# Designing a minibinder against galectin

Galectin target: MKITLNGKIGEHLVTFESDLGHGAAHWQDNKPLSNTSYHIELEINDFFEWGKNITLAEKHNCSINLIDNHIVFNAKVISCEEQGLLVLSLGKDIIFIEASHSCDIGSYVSFFTTPDNVMLHPIEL

Starting minibinder: NEEEEEDIEYFKELIDDVIKRLEKRESNSRKHRRFKLKLRFLERFIDGNDDDYDDILETVIRIIRRIIKKLKKQ

Co-folded model of the target and the binder:
């Protein structure tokens, strides 16, 4: 996905803009930032327990929102794998999350985590 | 898109090799089982798509390379 970096909130924590909305995440490269716009791979390293930090979404869209030091995602379930691994469509990208239960393919889910658990891997051409 | 078909076959072989190495290590760690599940999904995804999904394919390739890199650190 393409993002625009627009701030720092910690040593490795950045804020960003995307077509899906606003977020904050851990920047996974130690090179000096030479640009404001990057292509990135997004990785989420958290565990999602139904009813606590993941639910069925009310809106059937893909979005990223930064709310009170939490990053909230809306995404579509495209596959449910074994051991609670969910494969999600987030706009044009796919991401993996680990959840306590499976759910129906085609469902939209809303889940949240902290920026420390969201990894941005910058992509070079 | 013969060039894309060759790239897809290369990545399928790479995925199969990585899965085989994970199984040989006889690791029962939750992390290794999850890598294997991710890799099996990605293999089915690239095999089942006839359309040109260059932006998705790039994401798949990066995930595979990152998994391989993490396994080398072990």
């Amino acid at each position: 996905m393409k993002i625009t970096l627009n701030g720092k909130i910690g040593e490795h924590l950045v804020t960003f803009e995307s077509d899906l909305g606003h977020g904050a995440a851990h920047w996974q490269d130690n090179k000096p930032l030479s640009n404001t716009s990057y292509h990135i791979e997004l990785e989420i390293n958290d565990f999602f327990e139904w009813g606590k930090n993941i639910t069925l979404a009310e809106k059937h869209n893909c979005s990223i929102n930064l709310i009170d030091n939490h990053i909230v995602f809306n995404a579509k379930v495209i596959s449910c794998e074994e051991q609670g691994l969910l494969v999600l469509s987030l706009g044009k990208d796919i991401i993996f999350i680990e959840a306590s239960h499976s759910c129906d393919i085609g469902s939209y889910v809303s889940f949240f985590t902290t920026p420390d658990n969201v990894m941005l891997h910058p992509i070079e051409l | 898109n013969e060039e894309e078909e060759e790239d897809i076959e290369y990545f399928k072989e790479l995925i199969d090799d990585v899965i085989k190495r994970l199984e040989k290590r006889e690791s029962n760690s939750r992390k290794h089982r999850r890598f294997k599940l991710k890799l099996r999904f990605l293999e089915r995804f690239i095999d089942g798509n006839d359309d040109d999904y260059d932006d998705i394919l790039e994401t798949v390739i990066r995930i595979i390379r990152r998994i391989i890199k993490k396994l080398k650190k072990q």

Every structure here, and every gain, loss or tie in binding, is a computed estimate rather than a measurement.

## Helix 2 and the target's strands

Q: What does the binder edit R34S do to the predicted strength of the complex?

A: Nothing notable, so the starting design remains the reference, our running best. On helix 2, R34 forms a salt bridge with target E98. Serine offers a hydrogen bond instead, which apparently suffices here.

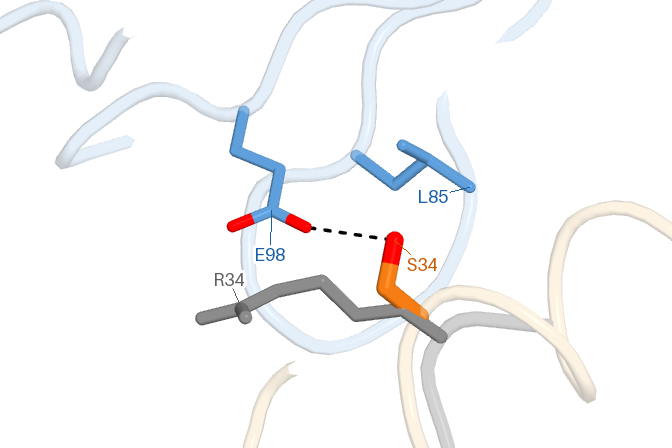
R34S near target L85 and E98, with the old side chain gray, the new one orange and target residues blue. In every panel, a dashed line is a polar contact in that particular model; only those that persist from model to model count as bonds in the text.

Q: Is predicted binding preserved with R44L?

A: No, it falls sharply. Binder R44, also on helix 2, pairs with target E81, and with leucine no reliable complex emerges. A nonpolar side chain cannot balance that carboxylate, which may explain the loss.

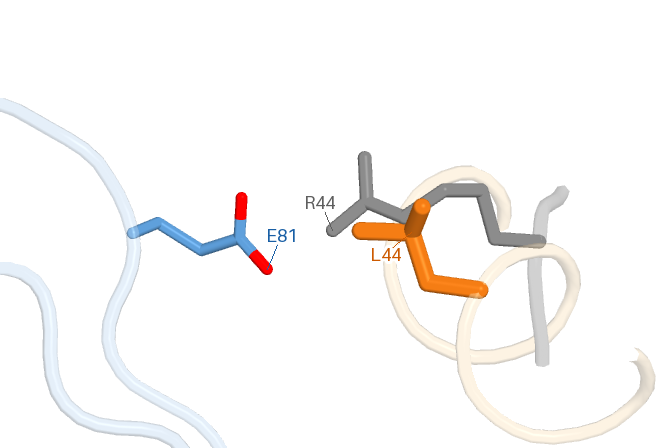
R44L near target E81.

Q: Is K38E a predicted improvement or a liability?

A: An improvement, and it becomes the reference. Lysine lies against target L85 and F96, while glutamate keeps only F96. Binder R34, one turn away, gains hydrogen bonds to the backbone of target I44 and F96. Replacing a neighbouring positive charge with a negative one may help position that arginine.

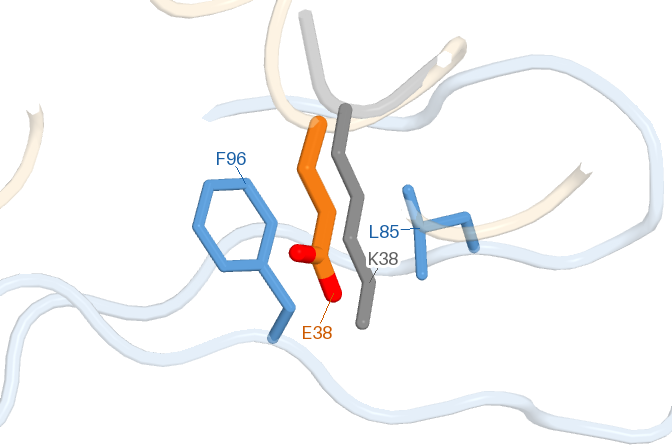
K38E near target L85 and F96.

Q: How would you expect E38W to affect binding?

A: It badly impairs modelled binding, leaving no dependable placement. Glutamate rests against target F96, and tryptophan may be too bulky for that space.

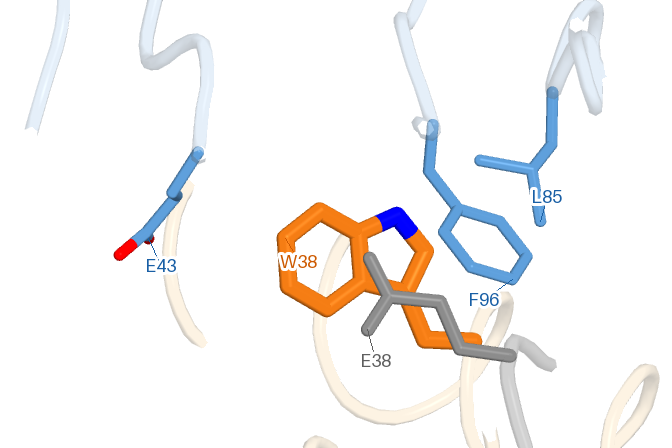
E38W near target E43, L85 and F96.

## Around target I94

Q: What does T59S do to the modelled strength of the complex?

A: Very little, and the step is not kept. On helix 3, threonine only grazes target I94, whereas serine hydrogen-bonds to its backbone. Binder I63 also gains contact with target E41 and I94, yet these additions bring no clear benefit.

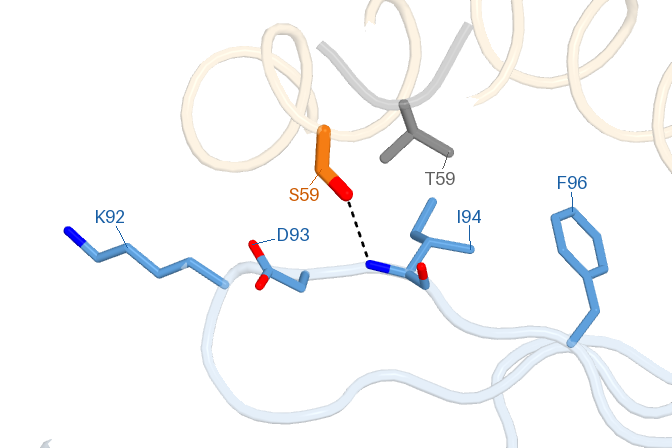
T59S near target K92, D93, I94 and F96.

Q: Does predicted binding survive F45I?

A: Yes, essentially intact, and the reference stays. The smaller isoleucine gives up this helix 2 position's contact with target I94, while binder L37 picks up target L85. The ring seems dispensable.

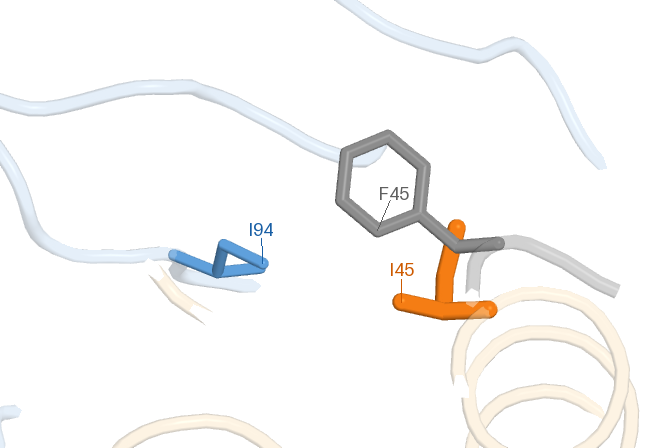
F45I near target I94.

## The hydrophobic patch and its rim

Q: Does F41W+L42N+R66I help or hurt predicted binding?

A: It hurts greatly, and no convincing complex forms. In the reference, binder F41 sits among target S79, E81, V87, I94 and F96, with binder L42 also against F96. On helix 3, R66 makes salt bridges to target E41 and E43. Extra bulk, added polarity and lost charge could each contribute.

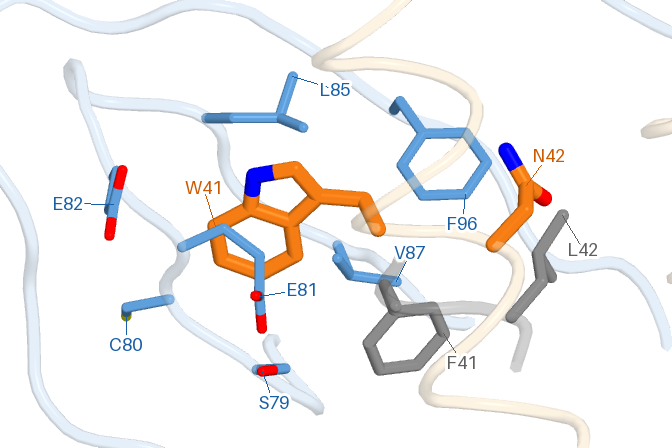
F41W+L42N, laid onto the earlier design's pose, near target S79, E81, V87 and F96.

Q: What effect is R34L+F41N+I63V expected to have on binding?

A: It impairs binding severely, with no trustworthy pose predicted. Leucine cannot make R34's polar bonds, asparagine is a small, polar substitute for F41, and valine shortens the side chain that meets target F96 from helix 3. This step cannot separate their effects.

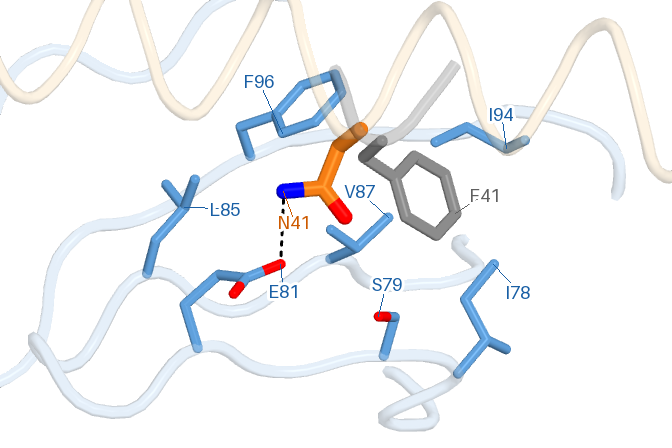
F41N near target S79, E81, V87, I94 and F96.

Q: What does D55T do to the computed strength of the complex?

A: Nothing of note, so it is dropped. Aspartate and threonine both just brush target K92 from helix 3, suggesting that little depends on this contact in the reference.

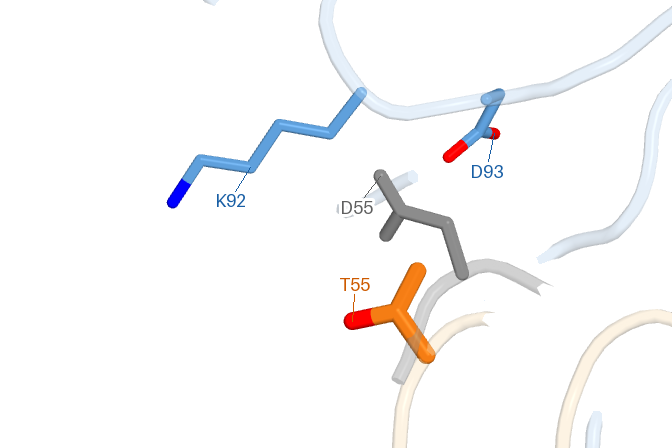
D55T near target K92 and D93.

Q: Is modelled binding preserved with R34L+F41M+L42M?

A: No, it drops steeply and the placement becomes uncertain. Methionines keep binder positions 41 and 42 hydrophobic, but may fit less snugly around target V87 and F96. Leucine also removes R34's salt bridge and hydrogen bonds, so the methionines need not be the cause.

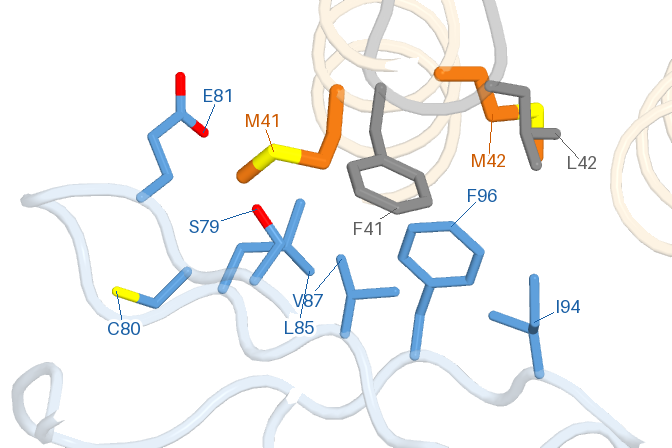
F41M+L42M near target L85, V87, I94 and F96.

Q: Is L37Q a predicted asset or a liability?

A: A liability. On helix 2, leucine nestles against target E82 and Q83. Glutamine instead hydrogen-bonds to the E82 backbone and touches target L85, while binder I63 reaches target E41. Burying a polar amide may cost more than the new bond repays.

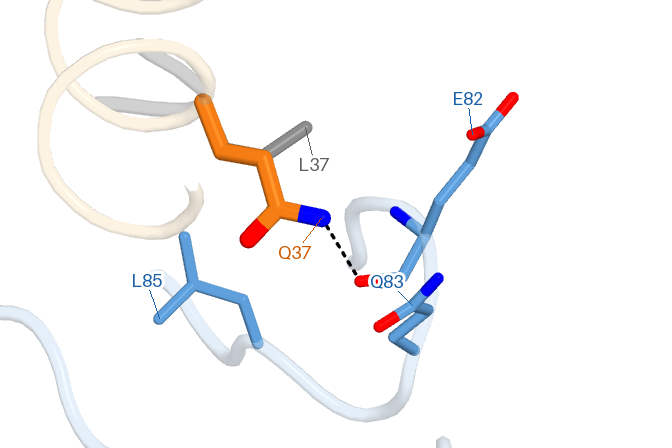
L37Q near target E82, Q83 and L85.

Q: How should L37Y+E38P+R44T affect predicted binding?

A: It impairs it heavily, and no clear binding mode remains. Tyrosine adds bulk beside target E82 and Q83, proline can distort helix 2 near target F96, and threonine cannot form the salt bridge to target E81. Any of these could be responsible.

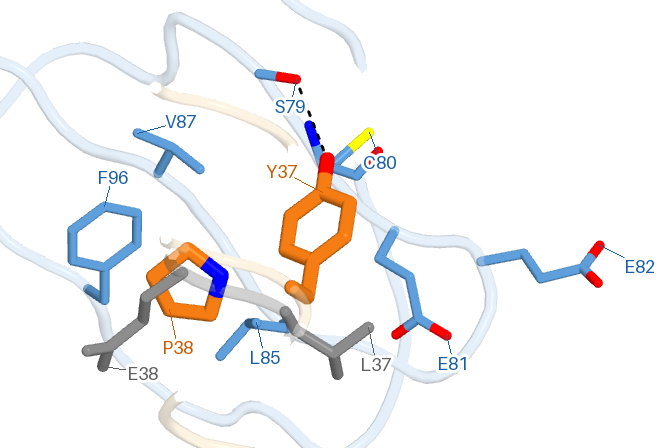
L37Y+E38P near target E81, E82, L85 and F96.

## Along the binder's helices

Q: What does E38K+D55E+E58N do to the predicted strength of the complex?

A: It weakens it. E55 gains a salt bridge to target K92, and binder position 58 has no lasting contact before or after. Lysine at 38 regains target L85, but binder R34 loses its hydrogen bonds to the target backbone. This mirrors the K38E step and points to the reversal, though the other edits may contribute.

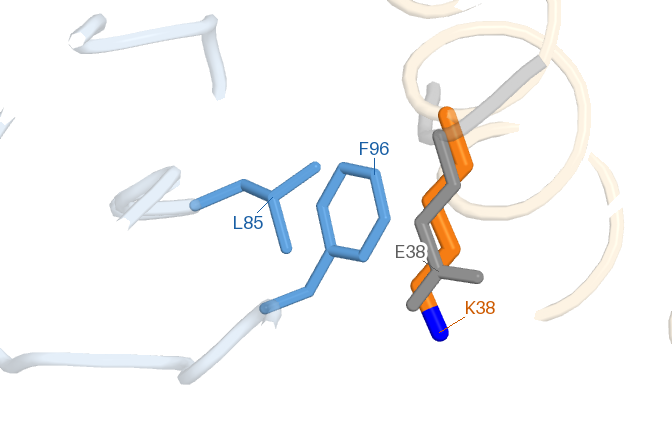
E38K near target L85 and F96.

Q: Does computed binding hold up with F41I?

A: No, it is greatly reduced, with no credible docked arrangement. This step isolates binder position 41, and shows that hydrophobicity alone is not enough. Branched isoleucine probably cannot cover the surface from target S79 to F96 as the flat ring does.

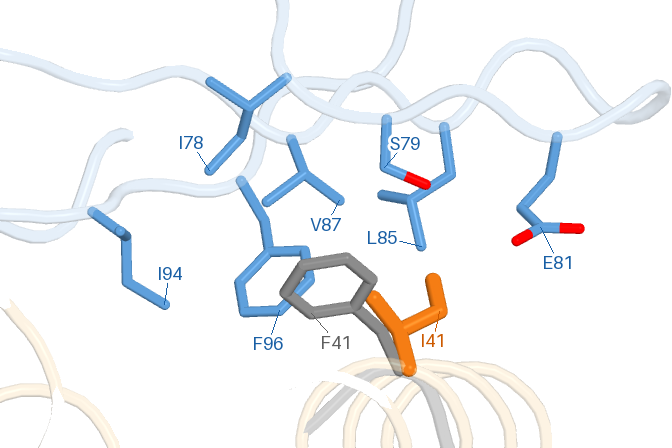
F41I near target S79, E81, V87, I94 and F96.

Q: Does R34K+R44Q+D55F improve predicted binding, or is it a liability?

A: It is a liability. K34 keeps the hydrogen bond to target I44, but loses the one to F96 and the E98 salt bridge. Q44 hardly reaches target E81, while F55 leans on target K92. The lost polar bonds plausibly outweigh that added contact.

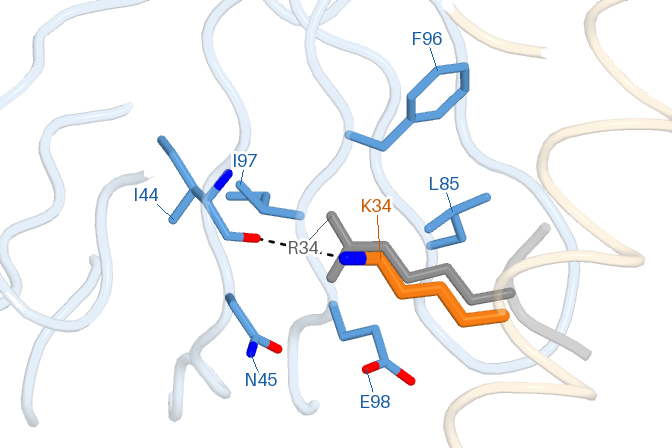
R34K near target I44, L85, F96 and E98.

Q: What would you expect R34Y+E38D+L42E to do to binding?

A: It strongly impairs predicted binding, and the binder finds no definite position. Tyrosine lacks the charge that pairs R34 with target E98, aspartate shortens the reach toward target F96, and glutamate puts a charge where binder L42 meets that ring. Their individual shares are unknown.

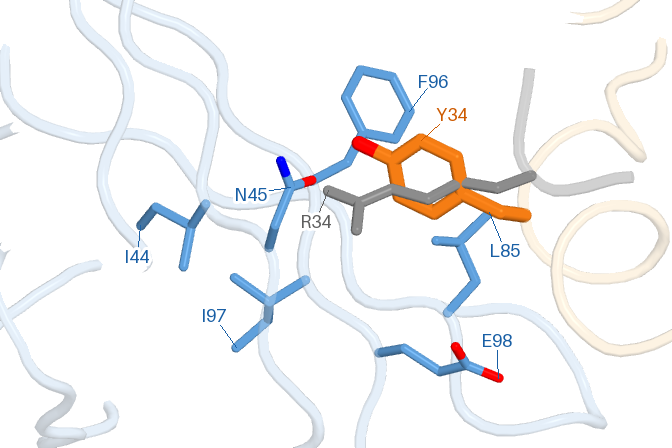
R34Y near target I44, L85, F96 and E98.

Q: What does E6K+T59S+R65I do to the modelled strength of the complex?

A: It strengthens it greatly and becomes the reference. Position 6, on helix 1, makes no stable target contact with either residue. S59 again hydrogen-bonds to the backbone of target I94, and I65 on helix 3 meets target I123, where arginine had no steady partner. Elsewhere, binder L37 gains target L85, D55 forms a salt bridge with target K92, and E58 touches target L125.

The new hydrophobic contact is an appealing explanation, especially since T59S alone was neutral, but neither R65I nor E6K is tested separately.

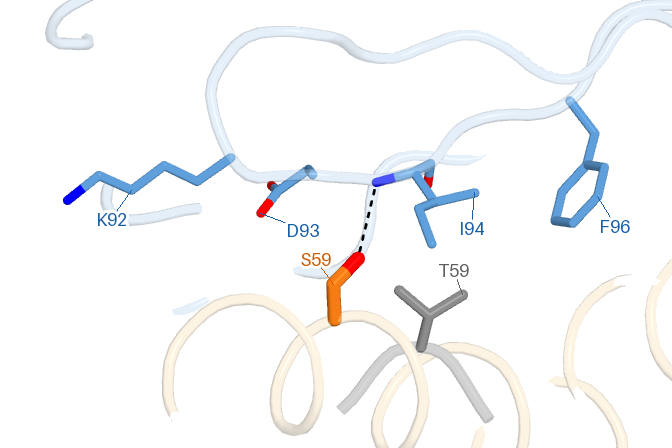
T59S near target K92, D93, I94 and F96.

## What this target wants

The best design overall carries E6K+K38E+T59S+R65I and is predicted to bind far better than the start.

Its sequence: NEEEEKDIEYFKELIDDVIKRLEKRESNSRKHRRFKLELRFLERFIDGNDDDYDDILESVIRIIIRIIKKLKKQ

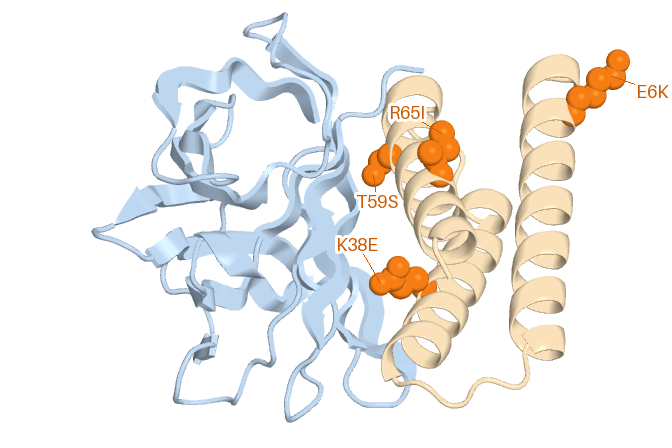
The final complex, with the target pale blue, the binder pale orange and side chains that differ from the start as orange spheres.

On helix 2, the predictions favor phenylalanine at 41 over target V87, I94 and F96, arginine at 44 facing target E81, and leucine at 37. Glutamate at 38 is preferred, possibly because it helps R34 reach the target backbone. L42 also meets target F96, though it is only ever changed alongside other positions.

On helix 3, the favored design places R66 and K70 by target E41 and E43, I63 against target I94 and F96, S59 by the I94 backbone, and I65 against target I123. The individual importance of these contacts is less certain. Binder positions 45 and 55 each tolerate the single edit tried.

The predictions argue against isoleucine at 41, leucine at 44, tryptophan at 38 and glutamine at 37. They favor a closely fitting hydrophobic centre bordered by complementary charges, and an extra hydrogen bond does not by itself assure a gain.